# Side-chain swaps in a minibinder against an anti-sigma factor antagonist

This site on an anti-sigma factor antagonist from Planomonospora poses a problem of mixed chemistry. Its helices and loops place greasy leucine, isoleucine and valine side chains beside hydroxyls, an aspartate and several arginines. A binder has to cover such a surface while compensating polar groups for the water they lose.

Target sequence: MTPAPGRTPAFTASAGLHDDAVIVRAIGELDLAAAPILREQVERIWALPEVAVLIMDLSELTFCDSTGLSVLVAALRRSRERGTRFLLAGVGGRLARILALTGLDEAFTRYPDVTTALQAAAGRSAQRDGDRASGPDAAPAGAP

Starting minibinder, 89 residues: SSFKDVLKKRKKLAKKAKTDDPELKELAKKLIKAIDEAEKEAKEKNPDGEFTDEEYEFNPFVKFLINGIDDKQLEKLQKFLEKAEKEEN

Co-folded model of the target and the binder:
């Protein structure tokens, strides 16, 4: 007996907690049909109290169109409003080029994989403890 | 910087940059046309020039990059514009 009645999802988005980071793992083709799936998963993250870091693992993303890109941009904007660090992991060659050409590559902090992103999040948290004193242009007092 | 600013900058670079490569000349022309169409749609939908997140979804410039060219062409175009930008700065 198969677990699902003859259907393999074209796209899945799963979330897990690792230390103080939420990792969303996007698998498959992120297009018009899949965008609501990722958007809803990310909205669940925003409903959680105080998420310091959100890592979007794109290493198994096989396709991303303009609708998929809009979901990533919306997540970035929302993370800035909440003071959550939003990191991309495993961005493929074509998507990386699209980010560069659209000017979004400077907006997204990217790492080769989730392990590297987690290490950076842990290192930045330790450094941030020492640098939390606000400067003139620091975000409001609640920002990391 | 806004997506509107990105469109303007990419169009300026594509118009300014020079190449002897006929394929790259044609890609630059298609890019400019896609940006012109994207700017026209932005003015009709958002007179203030601010794009919403959903407008990346239907933007002719983004659609051109995703659907209109293959990986080799995308790489050539990216390098072409990066070179033009470095020479400007």
């Amino acid at each position: 007996m198969t677990p699902a009645p003859g259907r393999t999802p074209a796209f899945t988005a799963s979330a897990g907690l690792h230390d103080d980071a939420v990792i969303v793992r996007a698998i498959g083709e992120l297009d018009l049909a899949a965008a609501p799936i990722l958007r809803e998963q990310v909205e669940r993250i925003w409903a959680l109290p105080e998420v310091a870091v959100l890592i979007m693992d794109l290493s198994e993303l096989t396709f991303c169109d303009s609708t998929g890109l809009s979901v990533l941009v919306a997540a970035l904007r929302r993370s800035r409003e909440r003071g959550t660090r939003f990191l991309l992991a495993g961005v493929g060659g074509r998507l990386a080029r699209i980010l560069a050409l659209t000017g979004l590559d400077e907006a997204f902090t990217r790492y080769p994989d989730v392990t590297t992103a987690l290490q950076a999040a842990a290192g930045r948290s330790a450094q941030r403890d020492g640098d939390r004193a606000s400067g003139p242009d620091a975000a409001p007092a609640g920002a990391p | 910087s806004s997506f509107k600013d990105v469109l303007k900058k990419r169009k300026k670079l594509a118009k300014k940059a020079k190449t002897d490569d006929p394929e790259l000349k044609e890609l630059a022309k298609k890019l400019i046309k896609a940006i012109d169409e994207a700017e026209k749609e932005a003015k009709e939908k958002n007179p203030d020039g601010e794009f919403t997140d959903e407008e990346y979804e239907f933007n002719p410039f983004v659609k051109f990059l995703i659907n209109g060219i293959d990986d080799k062409q995308l790489e050539k175009l990216q390098k072409f514009l990066e070179k033009a930008e470095k020479e400007e700065n």

All structures and binding outcomes here are computed predictions, untested by experiment. Each candidate applies one or more swaps to the working design, meaning the best so far, and is judged against it. Swaps always name binder residues.

## Val62Pro and Asp70Glu

Val62, in binder helix 3, rests on target Ser66, while Asp70, in a loop, grazes target Arg94. The pair is predicted to impair binding. Pro62 keeps no steady contact, and Glu70 remains peripheral. Proline may disturb the helix, although its effect is not isolated.

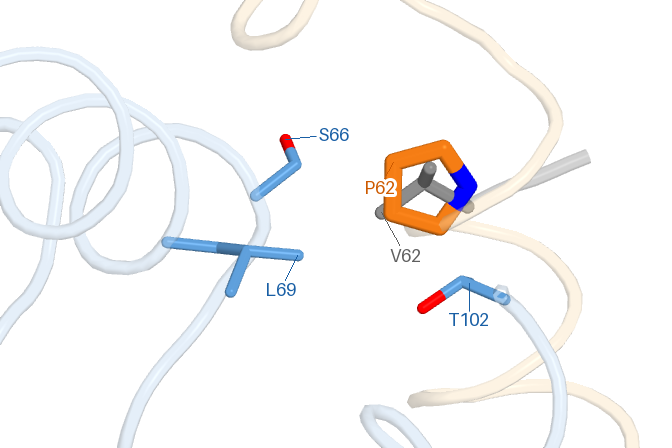
Val62Pro, with the old side chain in gray, the new one in orange, and target Ser66, Leu69 and Thr102 in blue. Here and below, any dashes link polar atoms that lie close in one sampled model; some don't hold up in repeat predictions, and the text doesn't count them.

## Phe61Ile and Asp71Glu

Phe61 in helix 3 lies against target Thr102, and Asp71 in helix 4 forms a salt bridge with target Arg94. This candidate is predicted to be strongly deleterious. No reliable bound arrangement emerges. Losing the ring or lengthening the acid could each spoil the fit.

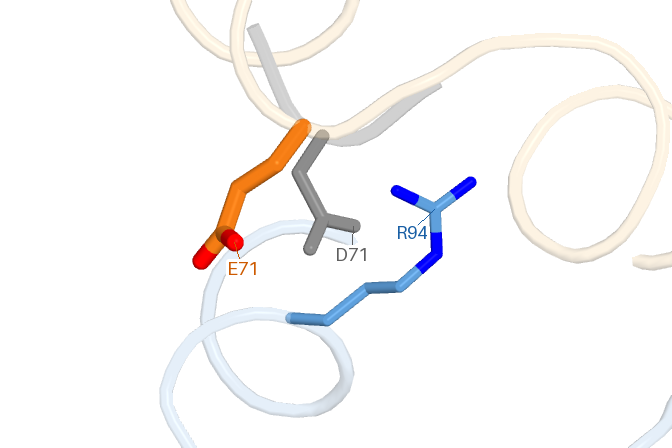
Asp71Glu beside target Arg94.

## Arg10Ile, Asn67Leu and Leu74Phe

Arg10 in helix 1 hydrogen-bonds to the target backbone at Ala100 and Leu101. Asn67 in helix 3 brushes target Arg94, and Leu74 in helix 4 contacts target Arg94, Arg97 and Leu101. Together the swaps are predicted to impair binding severely. The binder's placement becomes uncertain, so contacts cannot identify the cause.

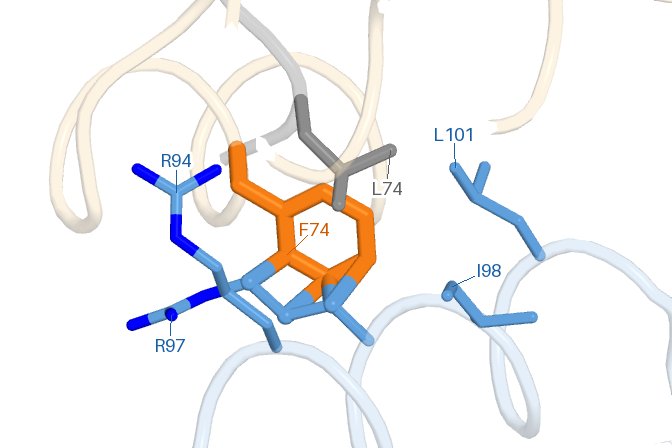
Leu74Phe among target Arg94, Arg97, Ile98 and Leu101.

## Val6Asn, Glu57Tyr and Phe61Trp

Val6 in helix 1 meets target Thr102 and Gly103, and binder Phe61 also touches that threonine. Glu57, in a loop, contacts target Thr67 and hydrogen-bonds through its backbone to target Ser66. The combination is predicted to be deleterious. With no dependable model of the complex, added polarity at position 6 and added bulk elsewhere are only possible explanations.

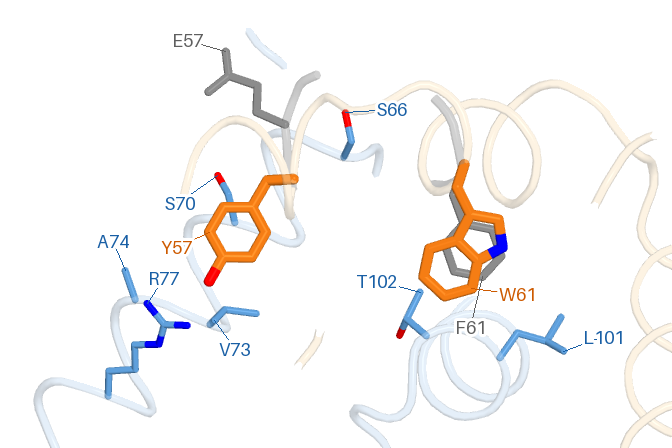
Glu57Tyr and Phe61Trp, overlaid on the earlier design's pose, near target Ser66, Ser70, Leu101 and Thr102.

## Leu65Ile

Leu65 in helix 3 leans on target Leu101, and its backbone hydrogen-bonds to target Arg94. The swap is predicted to impair binding. Ile65 touches target Ile98, Leu101 and Thr102 but loses the hydrogen bond. Branching closer to the backbone may shift the helix enough to outweigh the new packing.

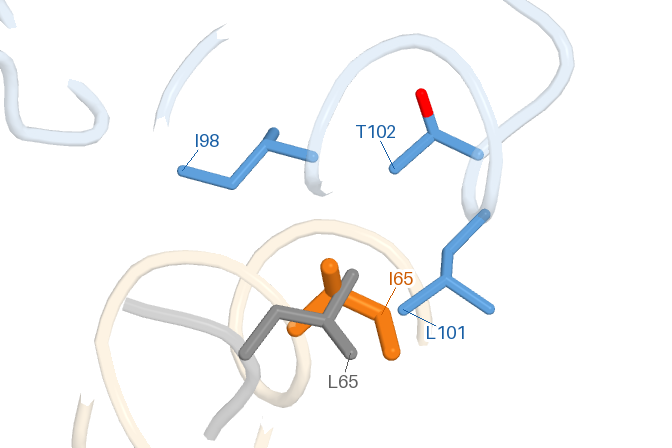
Leu65Ile with target Ile98, Leu101 and Thr102.

## Glu57Lys, Asn67Val and Leu81Ile

Glu57 engages target Ser66 and Thr67, Asn67 skims target Arg94, and Leu81 in helix 4 only just reaches target Leu101. The predicted effect is deleterious. Lys57 adds contact with target Ser70, and Ile81 settles against target Leu101. Elsewhere, binder Ile66 loses target Ile98, binder Leu74 loses target Leu101, and binder Glu85 approaches target Glu106. Lost packing and charge repulsion may outweigh the gains.

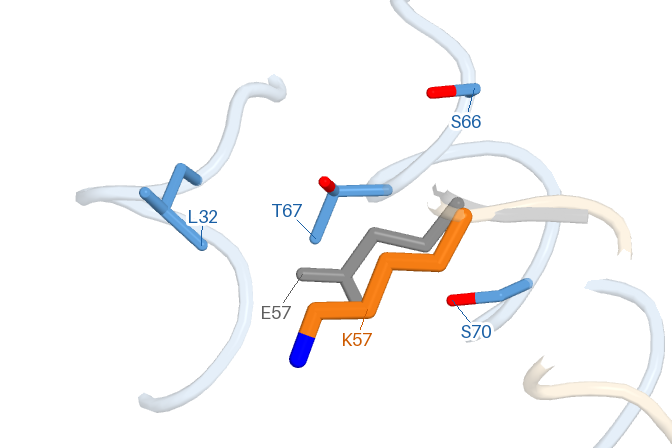
Glu57Lys near target Ser66, Thr67 and Ser70.

## Lys63Glu

Lys63 in helix 3 makes only glancing contact with target Ser66. Reversing its charge is predicted to improve binding, and this candidate becomes the working design. Glu63 touches and hydrogen-bonds to that serine, whose backbone partner on the binder shifts from Glu57 to Phe58. The new bond, the negative charge or both may account for the gain.

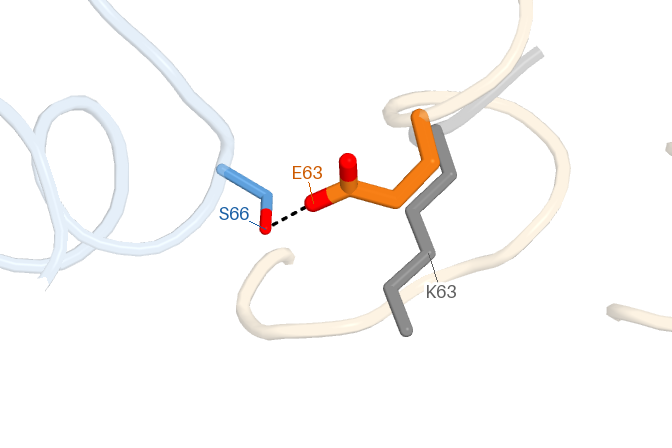
Lys63Glu beside target Ser66.

## Phe58Gln, Ile66Phe and Leu81Phe

Phe58, in a loop, hydrogen-bonds through its backbone to target Ser66, and Leu81 grazes target Leu101. Ile66 in helix 3 lies against target Phe63 through Ser66 and Ile98, with a backbone hydrogen bond to target Arg94. The set is predicted to be beneficial, and all three swaps are carried forward.

Phe66 keeps the backbone bond and covers target Cys64, Asp65, Ser66, Leu69 and Ile98. Phe81 rests on target Leu101, Gln58 has no lasting contact, and binder Leu65 and Leu74 now reach target Ile98. Fuller hydrophobic packing is a plausible reason, though no single swap can take the credit.

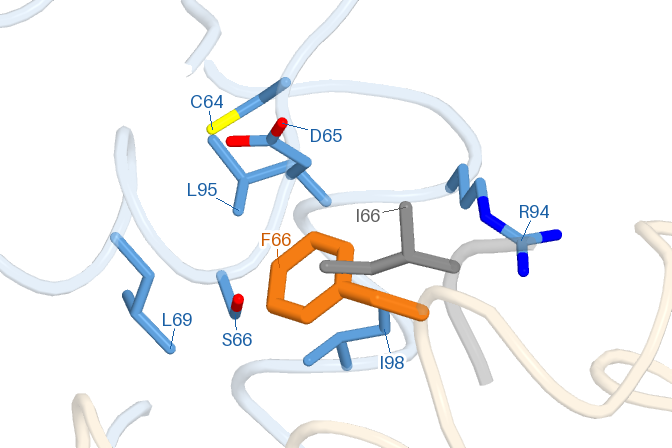
Ile66Phe among target Cys64, Asp65, Ser66, Leu69 and Ile98.

## Phe66Arg

Phe66 spans the patch between target Cys64, Leu69 and Ile98. Arginine here is predicted to be strongly deleterious. The complex can no longer be modelled with confidence, probably because a charged group is costly to bury against these nonpolar side chains.

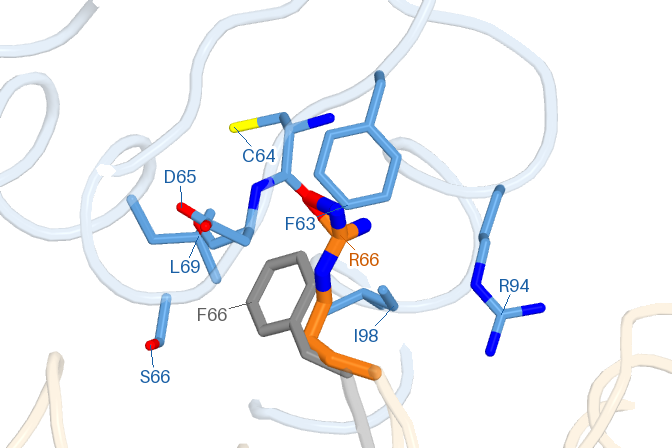
Phe66Arg with target Cys64, Asp65, Leu69, Arg94 and Ile98.

## Val6Ala, Glu63Ser and Phe81Ala

Val6 touches target Thr102 and Gly103, Glu63 hydrogen-bonds to target Ser66, and Phe81 contacts target Leu101. Shortening all three is predicted to impair binding greatly. The alanines scarcely reach their partners, and Ser63 holds no steady contact. The losses probably add up, despite new packing by binder Val62 and Leu77.

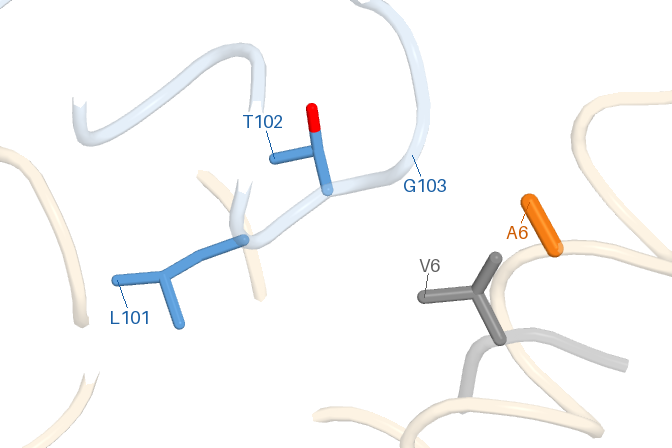
Val6Ala near target Leu101, Thr102 and Gly103.

## Phe3Trp, Val6Ile and Leu77Asp

In helix 1, Phe3 and Val6 both touch target Thr102, with Val6 also meeting target Gly103. Leu77 in helix 4 brushes target Leu101. This candidate is predicted to be highly deleterious. It has no trustworthy bound position. Crowding at helix 1 or a new charge in greasy surroundings could be responsible.

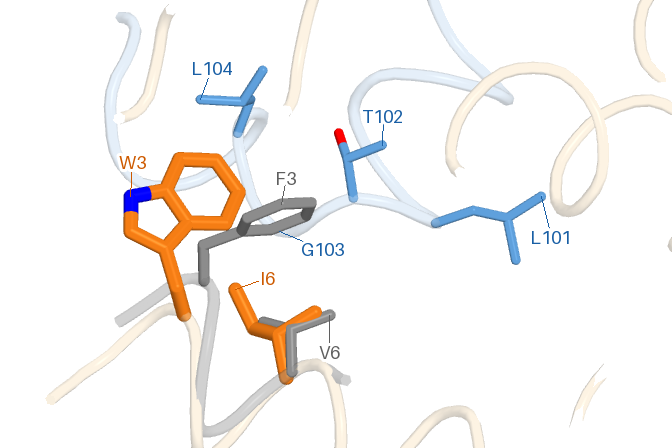
Val6Ile and Phe3Trp, overlaid on the earlier design's pose, beside target Leu101 through Leu104.

## Val6Gln and Phe66Gln

Val6 sits on target Thr102 and Gly103, while Phe66 covers the patch around target Leu69 and Ile98. The glutamines are predicted to impair binding severely. Gln6 hydrogen-bonds to target Glu106 and Gln66 to the backbone of target Cys64. However, their packing on target Thr102, Ser66 and Leu69 is gone, as is binder Glu63's hydrogen bond. New polar bonds apparently cannot replace the nonpolar cover.

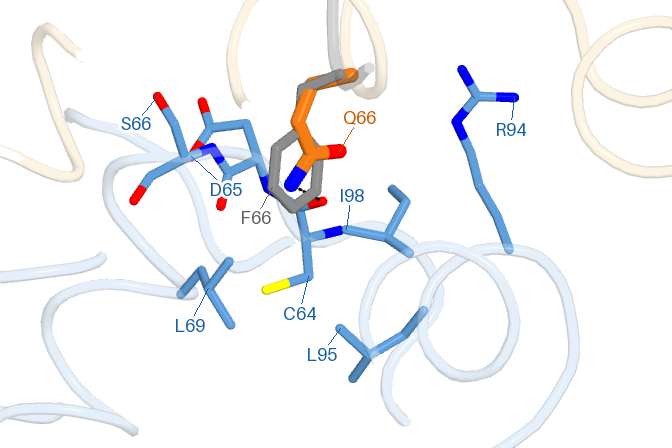
Phe66Gln among target Cys64, Asp65, Leu69 and Ile98.

## Asp53Ala and Leu65Ile

Asp53, in a loop, contacts target Val73. Leu65 touches target Ile98 and Leu101 and bonds through its backbone to target Arg94. The pair is predicted to be deleterious. Ala53 meets target Ser70, Val73 and Ala74, but binder positions 65 and 69 lose their backbone bonds to target Arg94. This echoes Leu65Ile alone, suggesting that isoleucine again disturbs the backbone.

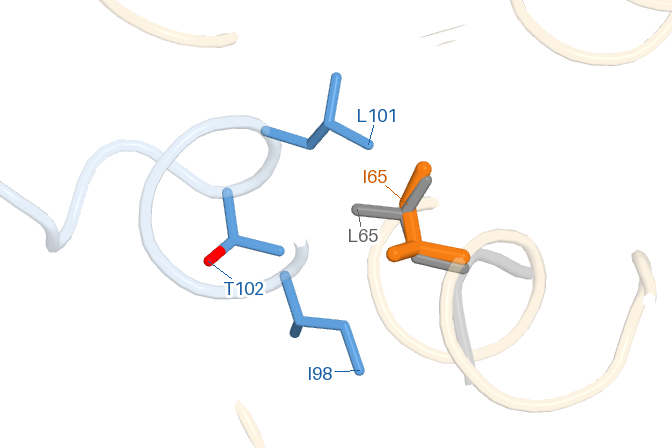
Leu65Ile beside target Ile98, Leu101 and Thr102.

## Arg10Lys and Glu63Asp

Arg10 hydrogen-bonds to the backbone of target Ala100 and Leu101, and Glu63 to target Ser66. These swaps are predicted to be neutral, so the working design stays. Lys10 still rests on target Leu101, but neither new residue keeps the hydrogen bonds. Both retain their charge, which may matter more here than those particular bonds.

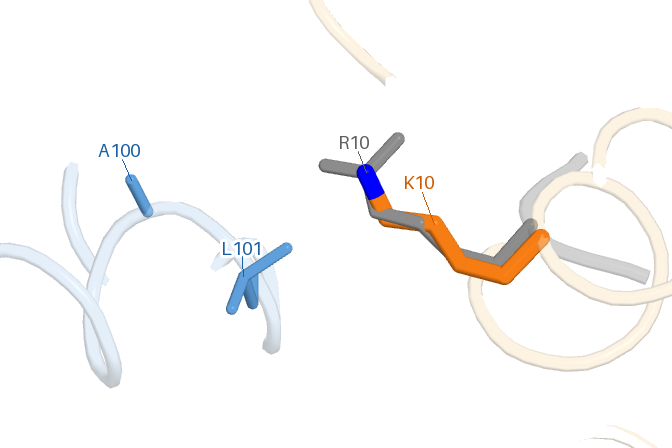
Arg10Lys with target Ala100 and Leu101.

## Phe3His, Tyr56Glu and Phe66Lys

Phe3 contacts target Thr102, the loop residue Tyr56 lies on target Val73 and Leu104, and Phe66 covers the patch around target Ile98. Replacing them is predicted to impair binding greatly. No convincing complex results. Charges facing nonpolar surface are a likely cause, consistent with Phe66Arg.

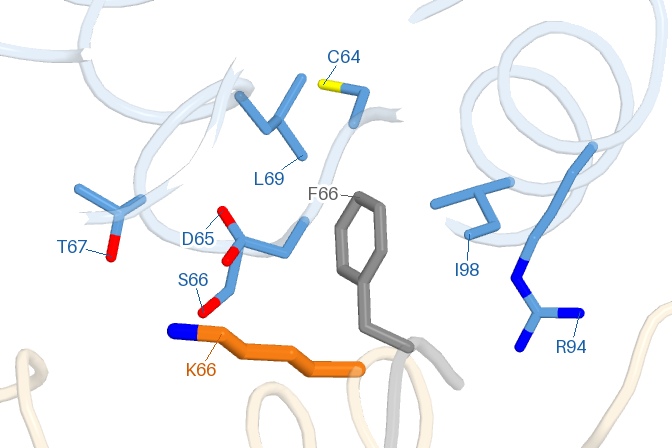
Phe66Lys, overlaid on the earlier design's pose, near target Cys64, Asp65, Leu69 and Ile98.

## Ala17Gly and Phe81Leu

Ala17 sits in a loop with no steady target contact, and Phe81 rests on target Leu101. This candidate is predicted to be beneficial and becomes the working design. Gly17 likewise makes no steady contact, and the restored Leu81 only grazes target Leu101. The contacts do not explain the gain.

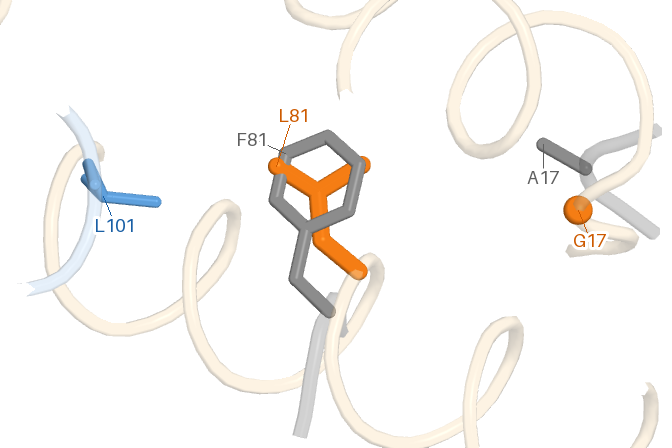
Phe81Leu and Ala17Gly, shown with target Leu101.

## Leu74Pro and Gln78Ala

In helix 4, Leu74 nestles among target Arg94, Arg97, Ile98 and Leu101. Gln78 hydrogen-bonds to target Arg97 and touches target Leu101. The predicted effect is strongly deleterious. The binder cannot be placed reliably. Proline probably distorts the helix, while alanine removes a hydrogen-bonding group.

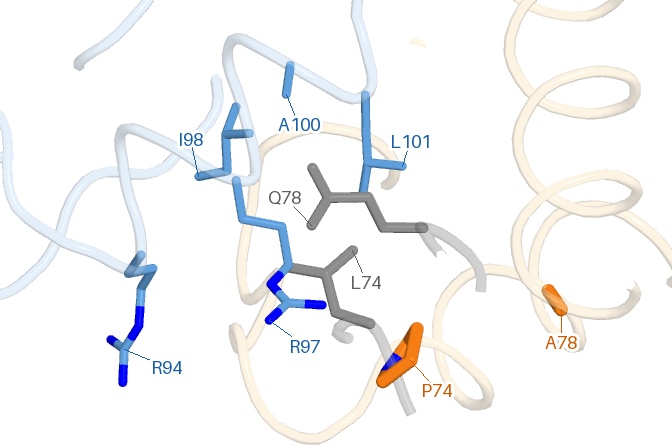
Leu74Pro and Gln78Ala facing target Arg94, Arg97, Ile98 and Leu101.

## Leu74Phe

Here Leu74, lying against target Arg94, Arg97, Ile98 and Leu101, changes alone. Phenylalanine is predicted to impair binding. The ring keeps the same partners, but binder Gln78 loses target Leu101 and binder Asp53 loses its packing against target Arg77. Although binder Arg10 and Phe61 gain contact with target Leu101, the extra bulk may unsettle the overall fit.

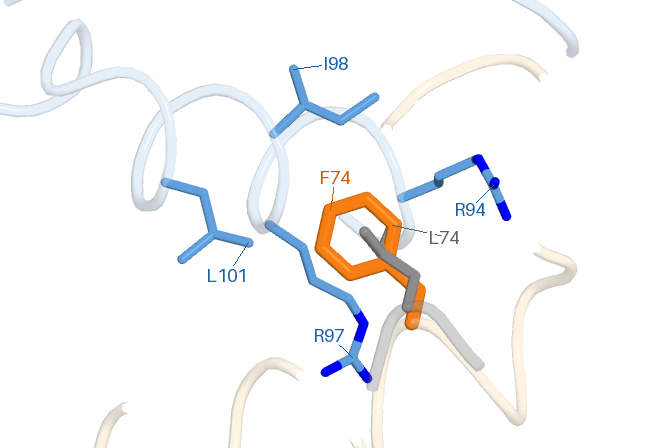
Leu74Phe against target Arg94, Arg97, Ile98 and Leu101.

## Phe61Ile, Glu63Thr and Leu74Gln

Phe61 touches target Thr102, Glu63 bonds to target Ser66, and Leu74 lies along the target helix between Arg94 and Leu101. The combination is predicted to be highly deleterious. Ile61 and Thr63 lose steady contact. Gln74 trades its packing for a hydrogen bond to target Arg97, while binder Gln78 loses its own. Reduced nonpolar contact probably contributes.

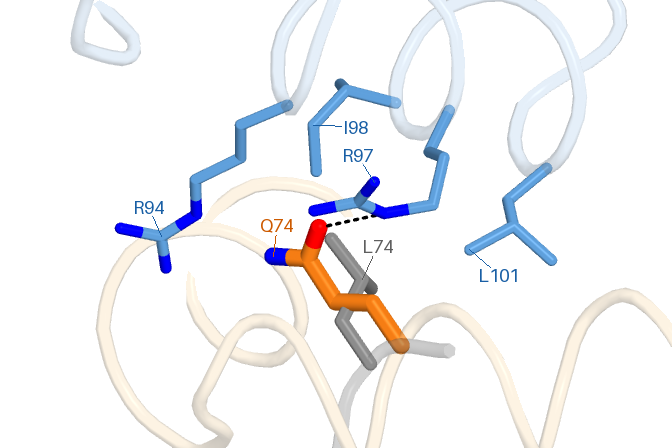
Leu74Gln among target Arg94, Arg97, Ile98 and Leu101.

## Ala17Gly, Phe58Gln, Lys63Glu and Ile66Phe together

The best design overall carries these four swaps, with position 81 back at leucine. Its interface is modelled with confidence, and it is predicted to bind far better than the starting design.

Final sequence: SSFKDVLKKRKKLAKKGKTDDPELKELAKKLIKAIDEAEKEAKEKNPDGEFTDEEYEQNPFVEFLFNGIDDKQLEKLQKFLEKAEKEEN

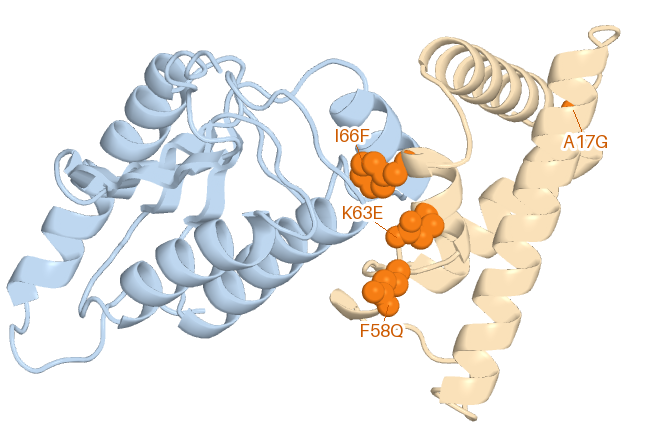
The final complex, with the target in pale blue, the binder in pale orange, and side chains that differ from the start as orange spheres.

## What this target wants from a binder

The predictions favor a closely fitted nonpolar center. Phenylalanine at binder position 66 covers target Leu69, Leu95 and Ile98, while leucines at binder positions 65 and 74 cover target Ile98 and Leu101. Around them, the favored designs keep binder Val6 and Phe61 against target Thr102, and binder Tyr56 against target Val73 and Leu104, although these positions change only in combination with others.

The modelled rim supplies polar partners. Target Arg94 meets the binder backbone at positions 65, 66 and 69, along with binder Asp71. Target Arg97 pairs with binder Glu75 and Gln78, and target Arg77 with binder Asp53. An acidic residue is favored at binder position 63, near target Ser66, and either arginine or lysine appears acceptable at position 10.

The predictions disfavor positively charged or polar side chains at position 66, isoleucine at 65 and phenylalanine at 74. Candidates with proline in the contacting helices also fare poorly, as do those that gain hydrogen bonds at the expense of nonpolar packing.